# A nanobody against 8-oxo-dGTP diphosphatase

A proline set within a helix marks this site on 8-oxo-dGTP diphosphatase from the Terrabacteria group. Beside it lie an exposed strand edge, an N-terminal helix and several loops. Every structure and outcome here is a computer prediction, with no laboratory measurement behind it.

Target: MALTSAAILTIEVGRARIGVKKRGGIDMTKTGKIIRVVGAAIIQDGQVLCLQRGQEMSLAGLWEFPGGKLEVGEIEAQALAREIKEELTLEIEVGDWVTTAEYAYEFATIQLAVYKAKILSGSLTLLEHQASRWVQPQDLMSLDWAPVDIPAAQLLAQEGSSL

Starting nanobody: QVQLQESGGGTVQPGGSLKLSCSAAPEISYIIVIMGWFRQAPGQEREFVAGIGANGGRTYYADSVKGRFTISRDNAMNAVYLQMNSVKAEDTAVYYCAAEVFRRVGGIWILNVYWGQGTQVTVSS

Predicted complex (target, then binder):
Amino acid sequence: MALTSAAILTIEVGRARIGVKKRGGIDMTKTGKIIRVVGAAIIQDGQVLCLQRGQEMSLAGLWEFPGGKLEVGEIEAQALAREIKEELTLEIEVGDWVTTAEYAYEFATIQLAVYKAKILSGSLTLLEHQASRWVQPQDLMSLDWAPVDIPAAQLLAQEGSSL
Amino acid sequence: QVQLQESGGGTVQPGGSLKLSCSAAPEISYIIVIMGWFRQAPGQEREFVAGIGANGGRTYYADSVKGRFTISRDNAMNAVYLQMNSVKAEDTAVYYCAAEVFRRVGGIWILNVYWGQGTQVTVSS
Repeated sequence: MALTSAAILTIEVGRARIGVKKRGGIDMTKTGKIIRVVGAAIIQDGQVLCLQRGQEMSLAGLWEFPGGKLEVGEIEAQALAREIKEELTLEIEVGDWVTTAEYAYEFATIQLAVYKAKILSGSLTLLEHQASRWVQPQDLMSLDWAPVDIPAAQLLAQEGSSL
Repeated sequence: QVQLQESGGGTVQPGGSLKLSCSAAPEISYIIVIMGWFRQAPGQEREFVAGIGANGGRTYYADSVKGRFTISRDNAMNAVYLQMNSVKAEDTAVYYCAAEVFRRVGGIWILNVYWGQGTQVTVSS
């Protein structure tokens, strides 16, 4: 098979819309479950920190804003600060909300809220991701983003020099 | 609600070329994730042909068309093109444009897939 993960997702979404659900055998969306996730657009010197998903993860090799799932009782800012510390060994200040998007992947429906953030302290360490890049806003849309991250990336790119 | 308009279908001889076009009417309220082409021959299931992503311009091809077909995009026109070269009889099909598009619903971006009505390509000697 020569198709990448993004092409597979396009085909699978098309199949889901027409009622074909053969992949994996388990339909995680039957419960109506939405997994709430937060992501950080970490900004430094007018650039946005972007992370590449590892090869053993779902959506392997696609780019995303770092973050994770909310735990019970957390508000979004708390979850984001915790996840960034765990994944990147950074202390951040969570800033303005950028946008929220929902995408129905074959494995789950993800609702991602993205917030701007800035680094307070710490040194970047990639504990889960395979790569990172500091990206100028005008170059954000050149990355191969995970679908649910696209609306935030596009809005940040449009914001440009005001970051 | 996103309307896709296809054009460029027709009859072509084996080994010939044909260019298909698909455009989406501009709307300020949506973000295109990927656009592409599927095809369906009589008695067959609809199959993926080629796709192009909005981010990075990354292209995807089915093995059966790789090296013969080229997908390209005009971002200013919200249009995608399929250049079909070295066509074969097995390329005869109805070609459908498709788009994955985020639209804002209740303050949240929600993804939908939209299809064109199809354009016939016939490869005959």

Numbering runs sequentially along each chain, without an antibody scheme. Initially, the binder's Ile31, Phe102 and Trp109 surround that proline, target Pro151. Each trial mutates the baseline, the best design so far.

## The N-terminal helix and strand edge

Is predicted binding stronger or weaker with Y60W and G107H? In CDR2, Tyr60 rests on target Thr4 and Ala6, while CDR3's Gly107 grazes target Thr100. Neither: predicted binding is about equal. The pose shifts, bringing Trp60 to target Leu9 and His107 to target Trp97. The binder's Glu100 and Ile110 lose contacts, perhaps cancelling any gain.

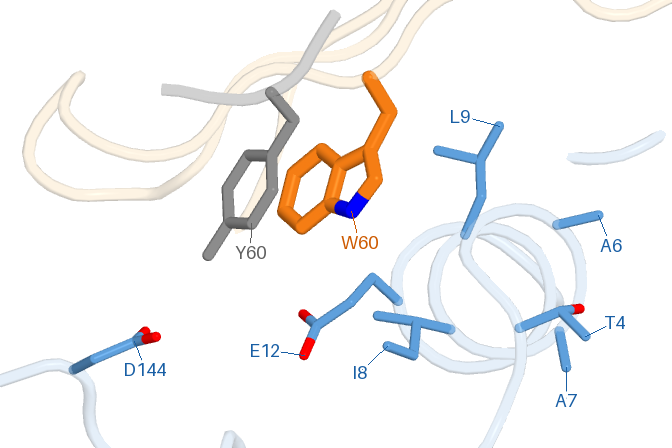
Y60W near target Thr4, Ala6 and Leu9, with the old side chain gray, the new one orange and target residues blue. In every panel, a dashed line is a polar contact in that particular model; some don't hold up in repeat predictions, and the text doesn't count them.

Which is predicted to bind more tightly, the baseline or the W109F, N112D variant? In CDR3, Trp109 hydrogen-bonds to target Thr99, lies against Ala101 and Pro151, and pairs its backbone with Thr100 and Glu102. Asn112 has no steady partner. The two designs look equivalent in the model. Phe109 keeps the packing and backbone pairing, suggesting that the side-chain hydrogen bond is dispensable. Asp112 remains unengaged.

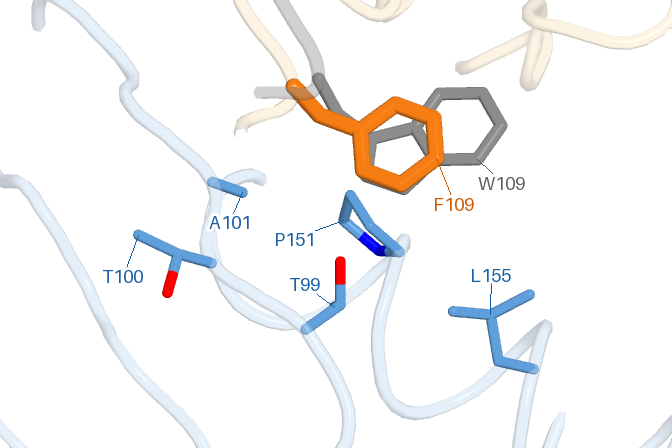
W109F beside target Thr99, Ala101 and Pro151.

## CDR2 and the surface around target Met141

Would dropping the N55T, R58H variant mean missing a better predicted binder? Asn55 touches target Met141 and Ile150 and hydrogen-bonds to the backbone of Leu143 and Trp145. Arg58 forms a salt bridge with target Asp144. No, predicted binding is about the same. In a shifted pose, Thr55 preserves those bonds and adds packing on target Trp145. That may offset His58 touching Asp144 without a salt bridge.

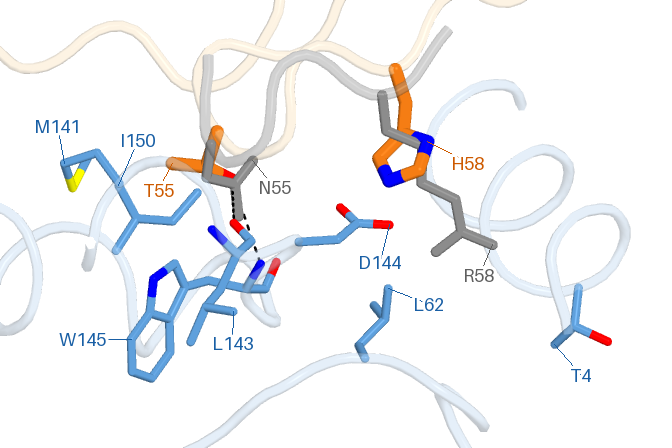
N55T and R58H near target Met141, Asp144 and Trp145.

Do A54I, N55F, G56P and E100G improve modelled binding? Ala54 brushes target Met141, Gly56 bonds to its backbone, and Asn55 makes the contacts just described. CDR3's Glu100 hydrogen-bonds to target Tyr103. Yes, the prediction improves, and all four enter the baseline. The pose moves and these hydrogen bonds vanish. Phe55 lies against target Met141, while the other new residues make little contact. An aromatic ring suits methionine, but the contacts do not clearly explain the gain.

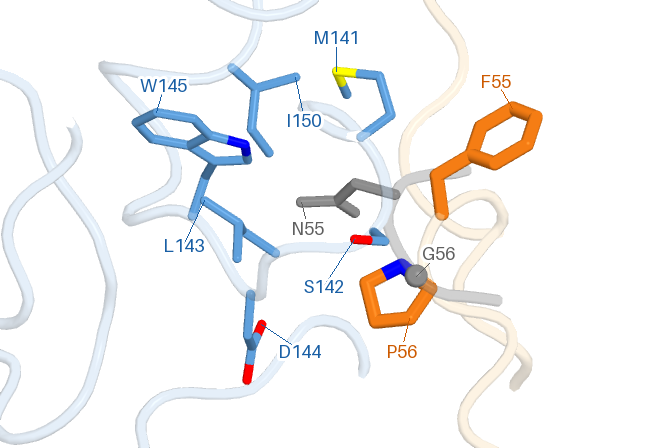
N55F and G56P near target Met141, Leu143 and Asp144.

## CDR1, CDR3 and their neighbouring surfaces

Stronger or weaker: what do G36S and N112Y do to computed binding? Neither Gly36 in CDR1 nor Asn112 steadily touches the target. Predicted binding is stronger, and both are carried forward. As the pose shifts, Ser36 grazes target Thr10 and Tyr112 spreads across target Lys22, Gly25, Ile26 and Asp27. The broad ring plausibly helps by covering this loop, though the mutations are not tested separately.

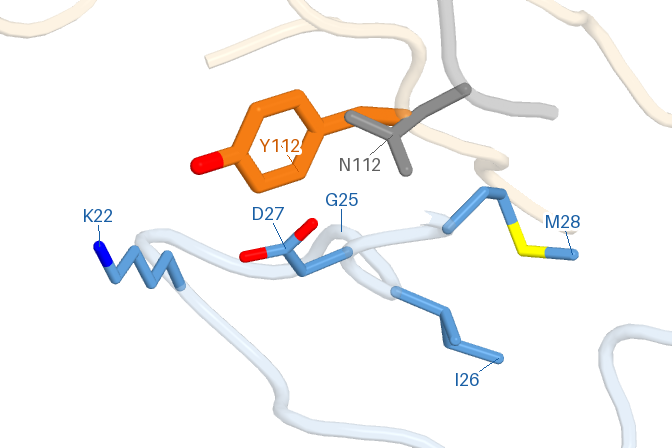
N112Y beside target Lys22, Gly25, Ile26 and Asp27.

Which is expected to hold the target more tightly, the baseline or a variant with V33L, I34V, F102Y and I108D? In CDR1, Val33 touches target Leu9 and Ile150, and Ile34 touches target Ala6 and Leu9. In CDR3, Phe102 meets target Pro147 and Pro151, and Ile108 covers target Thr100 and Ala101. The baseline is predicted to win by a wide margin. Leu33 keeps its partners, Val34 loses Ala6, Tyr102 hydrogen-bonds to Pro147's backbone, and Asp108 scarcely reaches Thr100. Replacing nonpolar packing with a charge may be costly, but the blame could be shared.

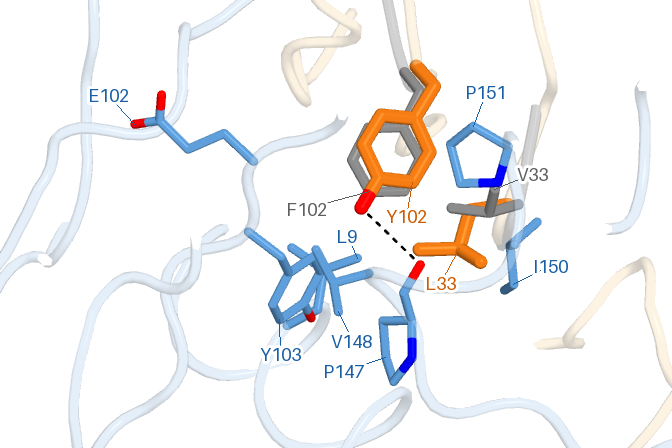
F102Y and V33L near target Leu9, Pro147, Ile150 and Pro151.

Would discarding S36G with L111P sacrifice a better predicted binder? Ser36 skims target Thr10. Leu111 contacts target Met28 and Tyr103 and bonds to Met28's backbone. No, predicted binding declines. The pose shifts, Gly36 brushes target Leu9, and Pro111 retains only Tyr103. Proline lacks a backbone NH and restricts the chain, which may disturb CDR3's fit.

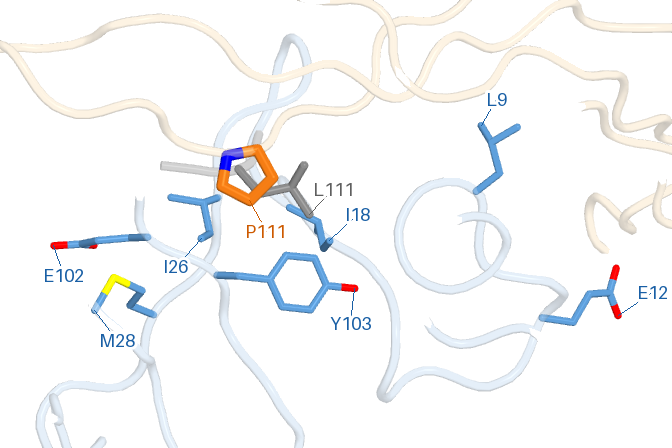
L111P near target Met28 and Tyr103.

Does G107Q with I108V improve modelled binding? Gly107 lightly touches target Trp97 and Thr100, and Ile108 sits on target Thr100 and Ala101. No, the predicted effect is roughly neutral. Gln107 settles against Trp97 and Val108 keeps both partners, so a smaller nonpolar residue seems adequate. The binder's Leu111 lets go of target Met28, suggesting that this contact is not essential.

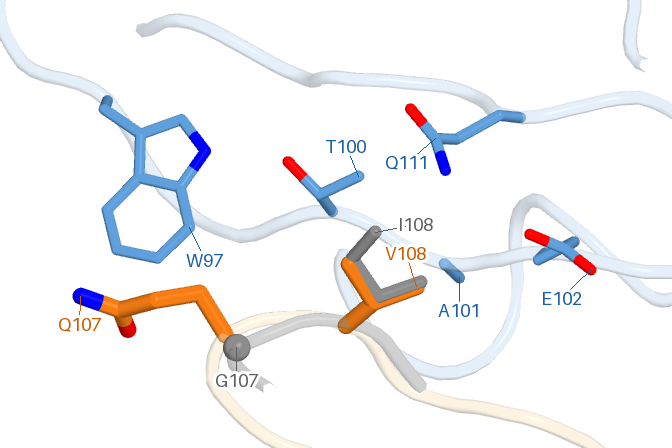
I108V and G107Q near target Trp97, Thr100 and Ala101.

Is computed binding stronger or weaker with Y60K and V113G? Tyr60 lies on target Ala7 and Thr10. Val113 nestles among target Val13, Ala16 and Met28 and bonds to Ile26's backbone. It is predicted to be weaker. The pose changes, and neither replacement holds a steady contact. Flexible, charged lysine and tiny glycine probably leave these surfaces poorly covered.

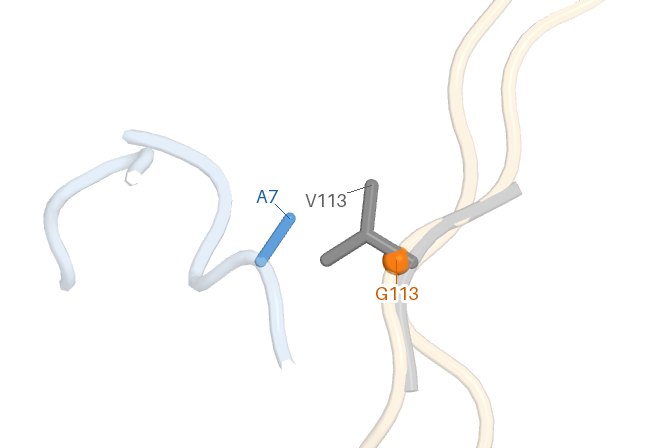
V113G with target Ala7, showing the old binder laid onto the new pose.

Which is expected to bind more tightly, the I34S, I110D variant or the baseline? Ile34 contacts target Ala6 and Leu9, and CDR3's Ile110 contacts target Thr29. The prediction favors the baseline by far. The variant has no reliable pose, so any explanation is tentative. Serine may strip nonpolar cover from the helix, and aspartate may be repelled by nearby target carboxylates.

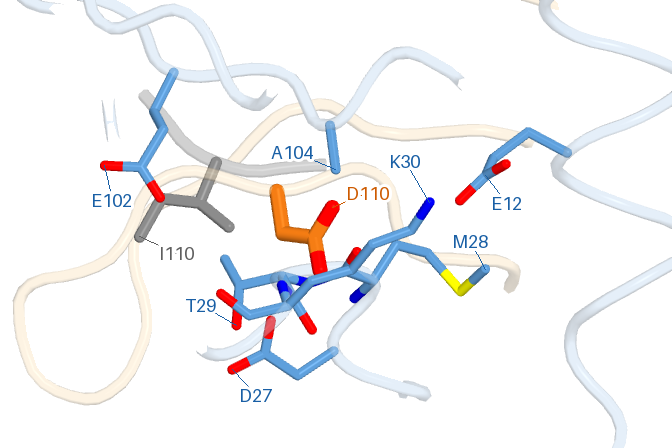
I110D near target Asp27, Thr29 and Glu102, with the variant laid onto the earlier design's pose.

## The target's prolines and flanking loops

Would setting aside P56S with F102L mean overlooking a better predicted binder? Pro56 rests along target Ser142, Leu143 and Asp144, and Phe102 against target Pro147 and Pro151. No, predicted binding falls sharply, and the model cannot place the variant confidently. Aromatic rings stack well on proline, so leucine may be a poor substitute, but this trial cannot separate the mutations.

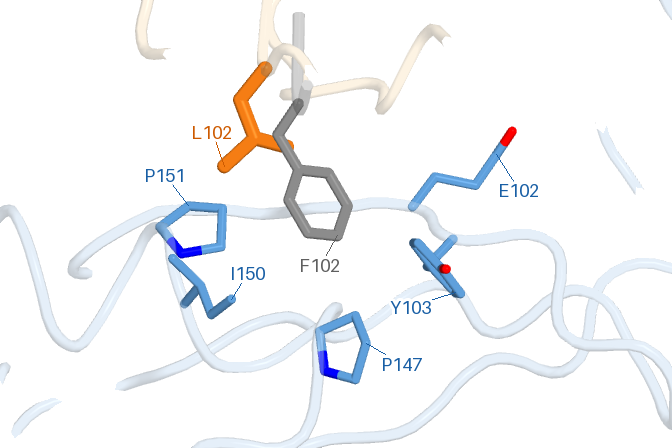
F102L near target Pro147 and Pro151.

Do R103G, R104N, W109F and L111E improve modelled binding? Arg103 presses against the like-charged target Arg23, and Arg104 brushes target Trp97 and Thr99. Trp109 lines the strand edge, and Leu111 touches target Met28 and Tyr103. No, predicted binding is much worse, with no dependable pose. Phe109 was tolerated earlier, so suspicion falls on the lost arginines or on placing glutamate at a nonpolar contact.

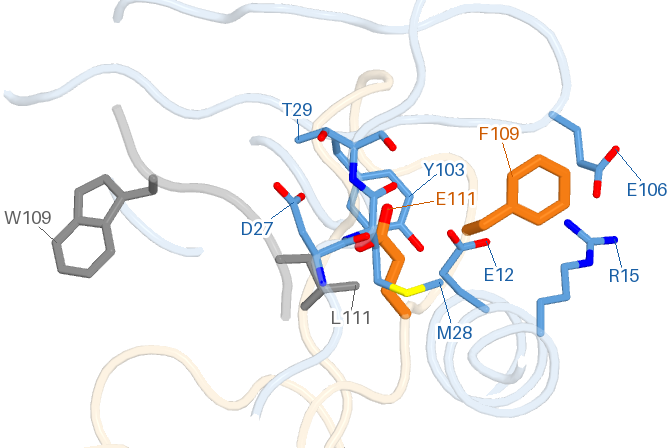
W109F and L111E near target Met28 and Tyr103, with the variant laid onto the earlier design's pose.

Stronger or weaker: how does predicted binding respond to S36D, P56E, F102W and Y114L? Ser36 grazes target Thr10, Pro56 follows target Ser142 to Asp144, Phe102 meets the target's prolines, and CDR3's Tyr114 covers target Gly24 and Gly25. Weaker binding is expected. In a shifted pose, Trp102 reaches more of the target, but Asp36 and Leu114 have no steady partners and Glu56 only skims target Met141. The larger ring apparently fails to compensate, and may itself displace the binder.

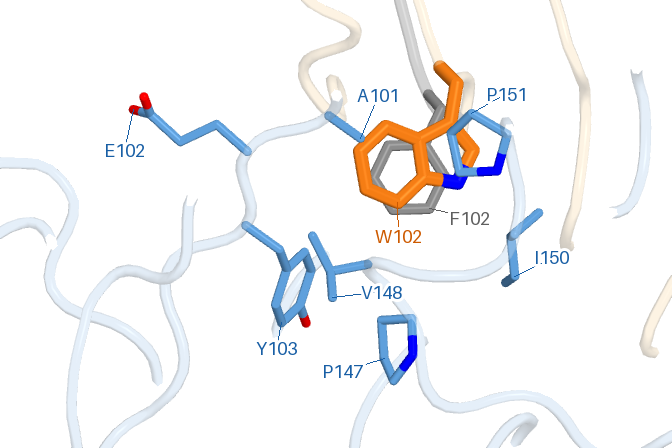
F102W among target Tyr103, Pro147, Val148, Ile150 and Pro151.

Which is predicted to be the tighter binder, the baseline or the V33I, Y112G variant? Val33 touches target Leu9 and Ile150, and Tyr112 spans target Lys22 and Gly25 to Asp27. The baseline is, according to the prediction. Ile33 keeps both partners while Gly112 loses the loop, making the missing ring the likelier cause.

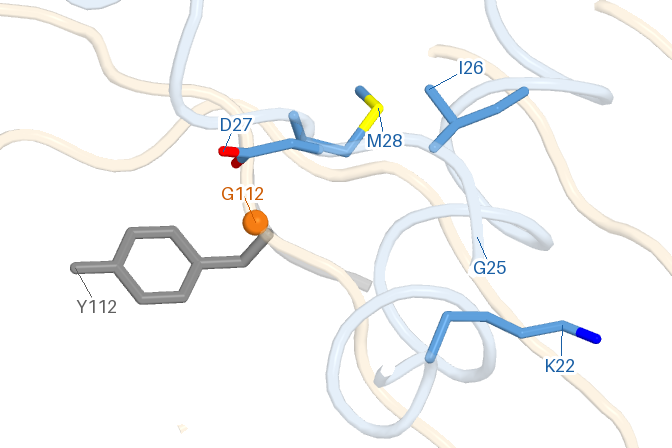
Y112G beside target Lys22, Gly25, Ile26 and Asp27.

Would passing over I28P with P56S mean missing a better predicted binder? CDR1's Ile28 has no steady target contact, and Pro56 lies along target Ser142 to Asp144. Yes, predicted binding improves, and both are kept. Pro28 stays unengaged and Ser56 just brushes target Met141. Elsewhere, the binder's Arg46 gains target Ile18 and its Arg58 regains target Asp144, so the benefit may be indirect. Serine's acceptance here points toward F102L as the cause of the earlier sharp decline.

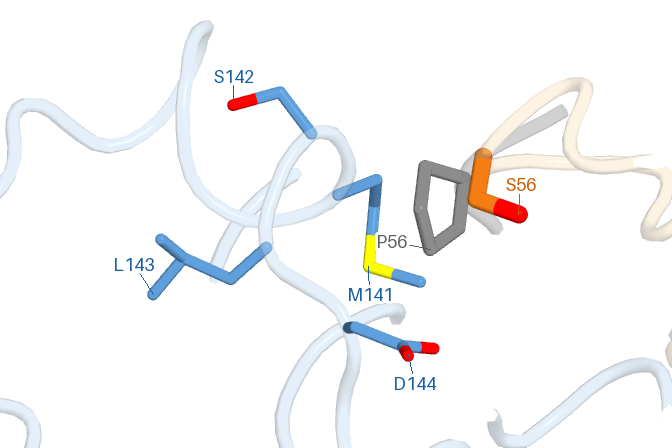
P56S near target Met141, Ser142, Leu143 and Asp144.

## What this target wants

That variant is the best overall, with a confidently modelled interface and predicted binding far better than at the start. It carries I28P, G36S, A54I, N55F, G56S, E100G and N112Y.

Final nanobody: QVQLQESGGGTVQPGGSLKLSCSAAPEPSYIIVIMSWFRQAPGQEREFVAGIGIFSGRTYYADSVKGRFTISRDNAMNAVYLQMNSVKAEDTAVYYCAAGVFRRVGGIWILYVYWGQGTQVTVSS

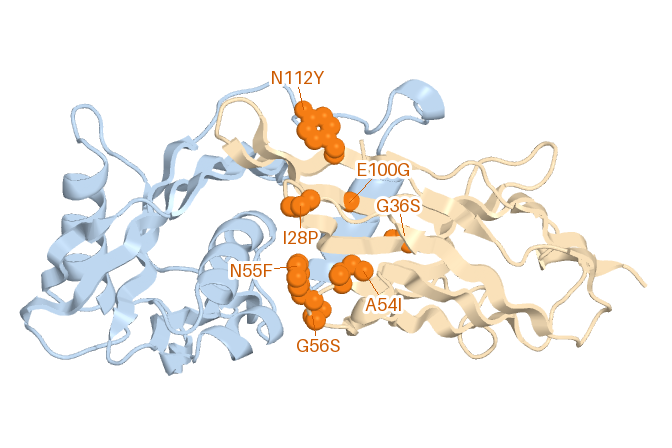
The whole final complex, with the target pale blue, the binder pale orange and side chains that differ from the start as orange spheres.

The predictions favor broad, mostly nonpolar coverage, although grouped mutations leave individual contributions uncertain. Along the target's strand edge, they favor tryptophan or phenylalanine at binder position 109, with its backbone paired, and isoleucine or valine at 108. Phe102 suits the target's prolines, and every variant replacing it fares worse. Leu111, Tyr112, Val113 and Tyr114 cover the target's loop from Gly24 to Met28.

Across the target's helices, the favored binder residues are aliphatic at 31, 33 and 34 and aromatic at 55 and 60. Arg58 pairs with target Asp144, though its salt bridge appears optional.

The predictions discourage acidic residues at binder positions 108, 110 and 111, proline at 111, and shrinking Ile34, Tyr112 or Val113.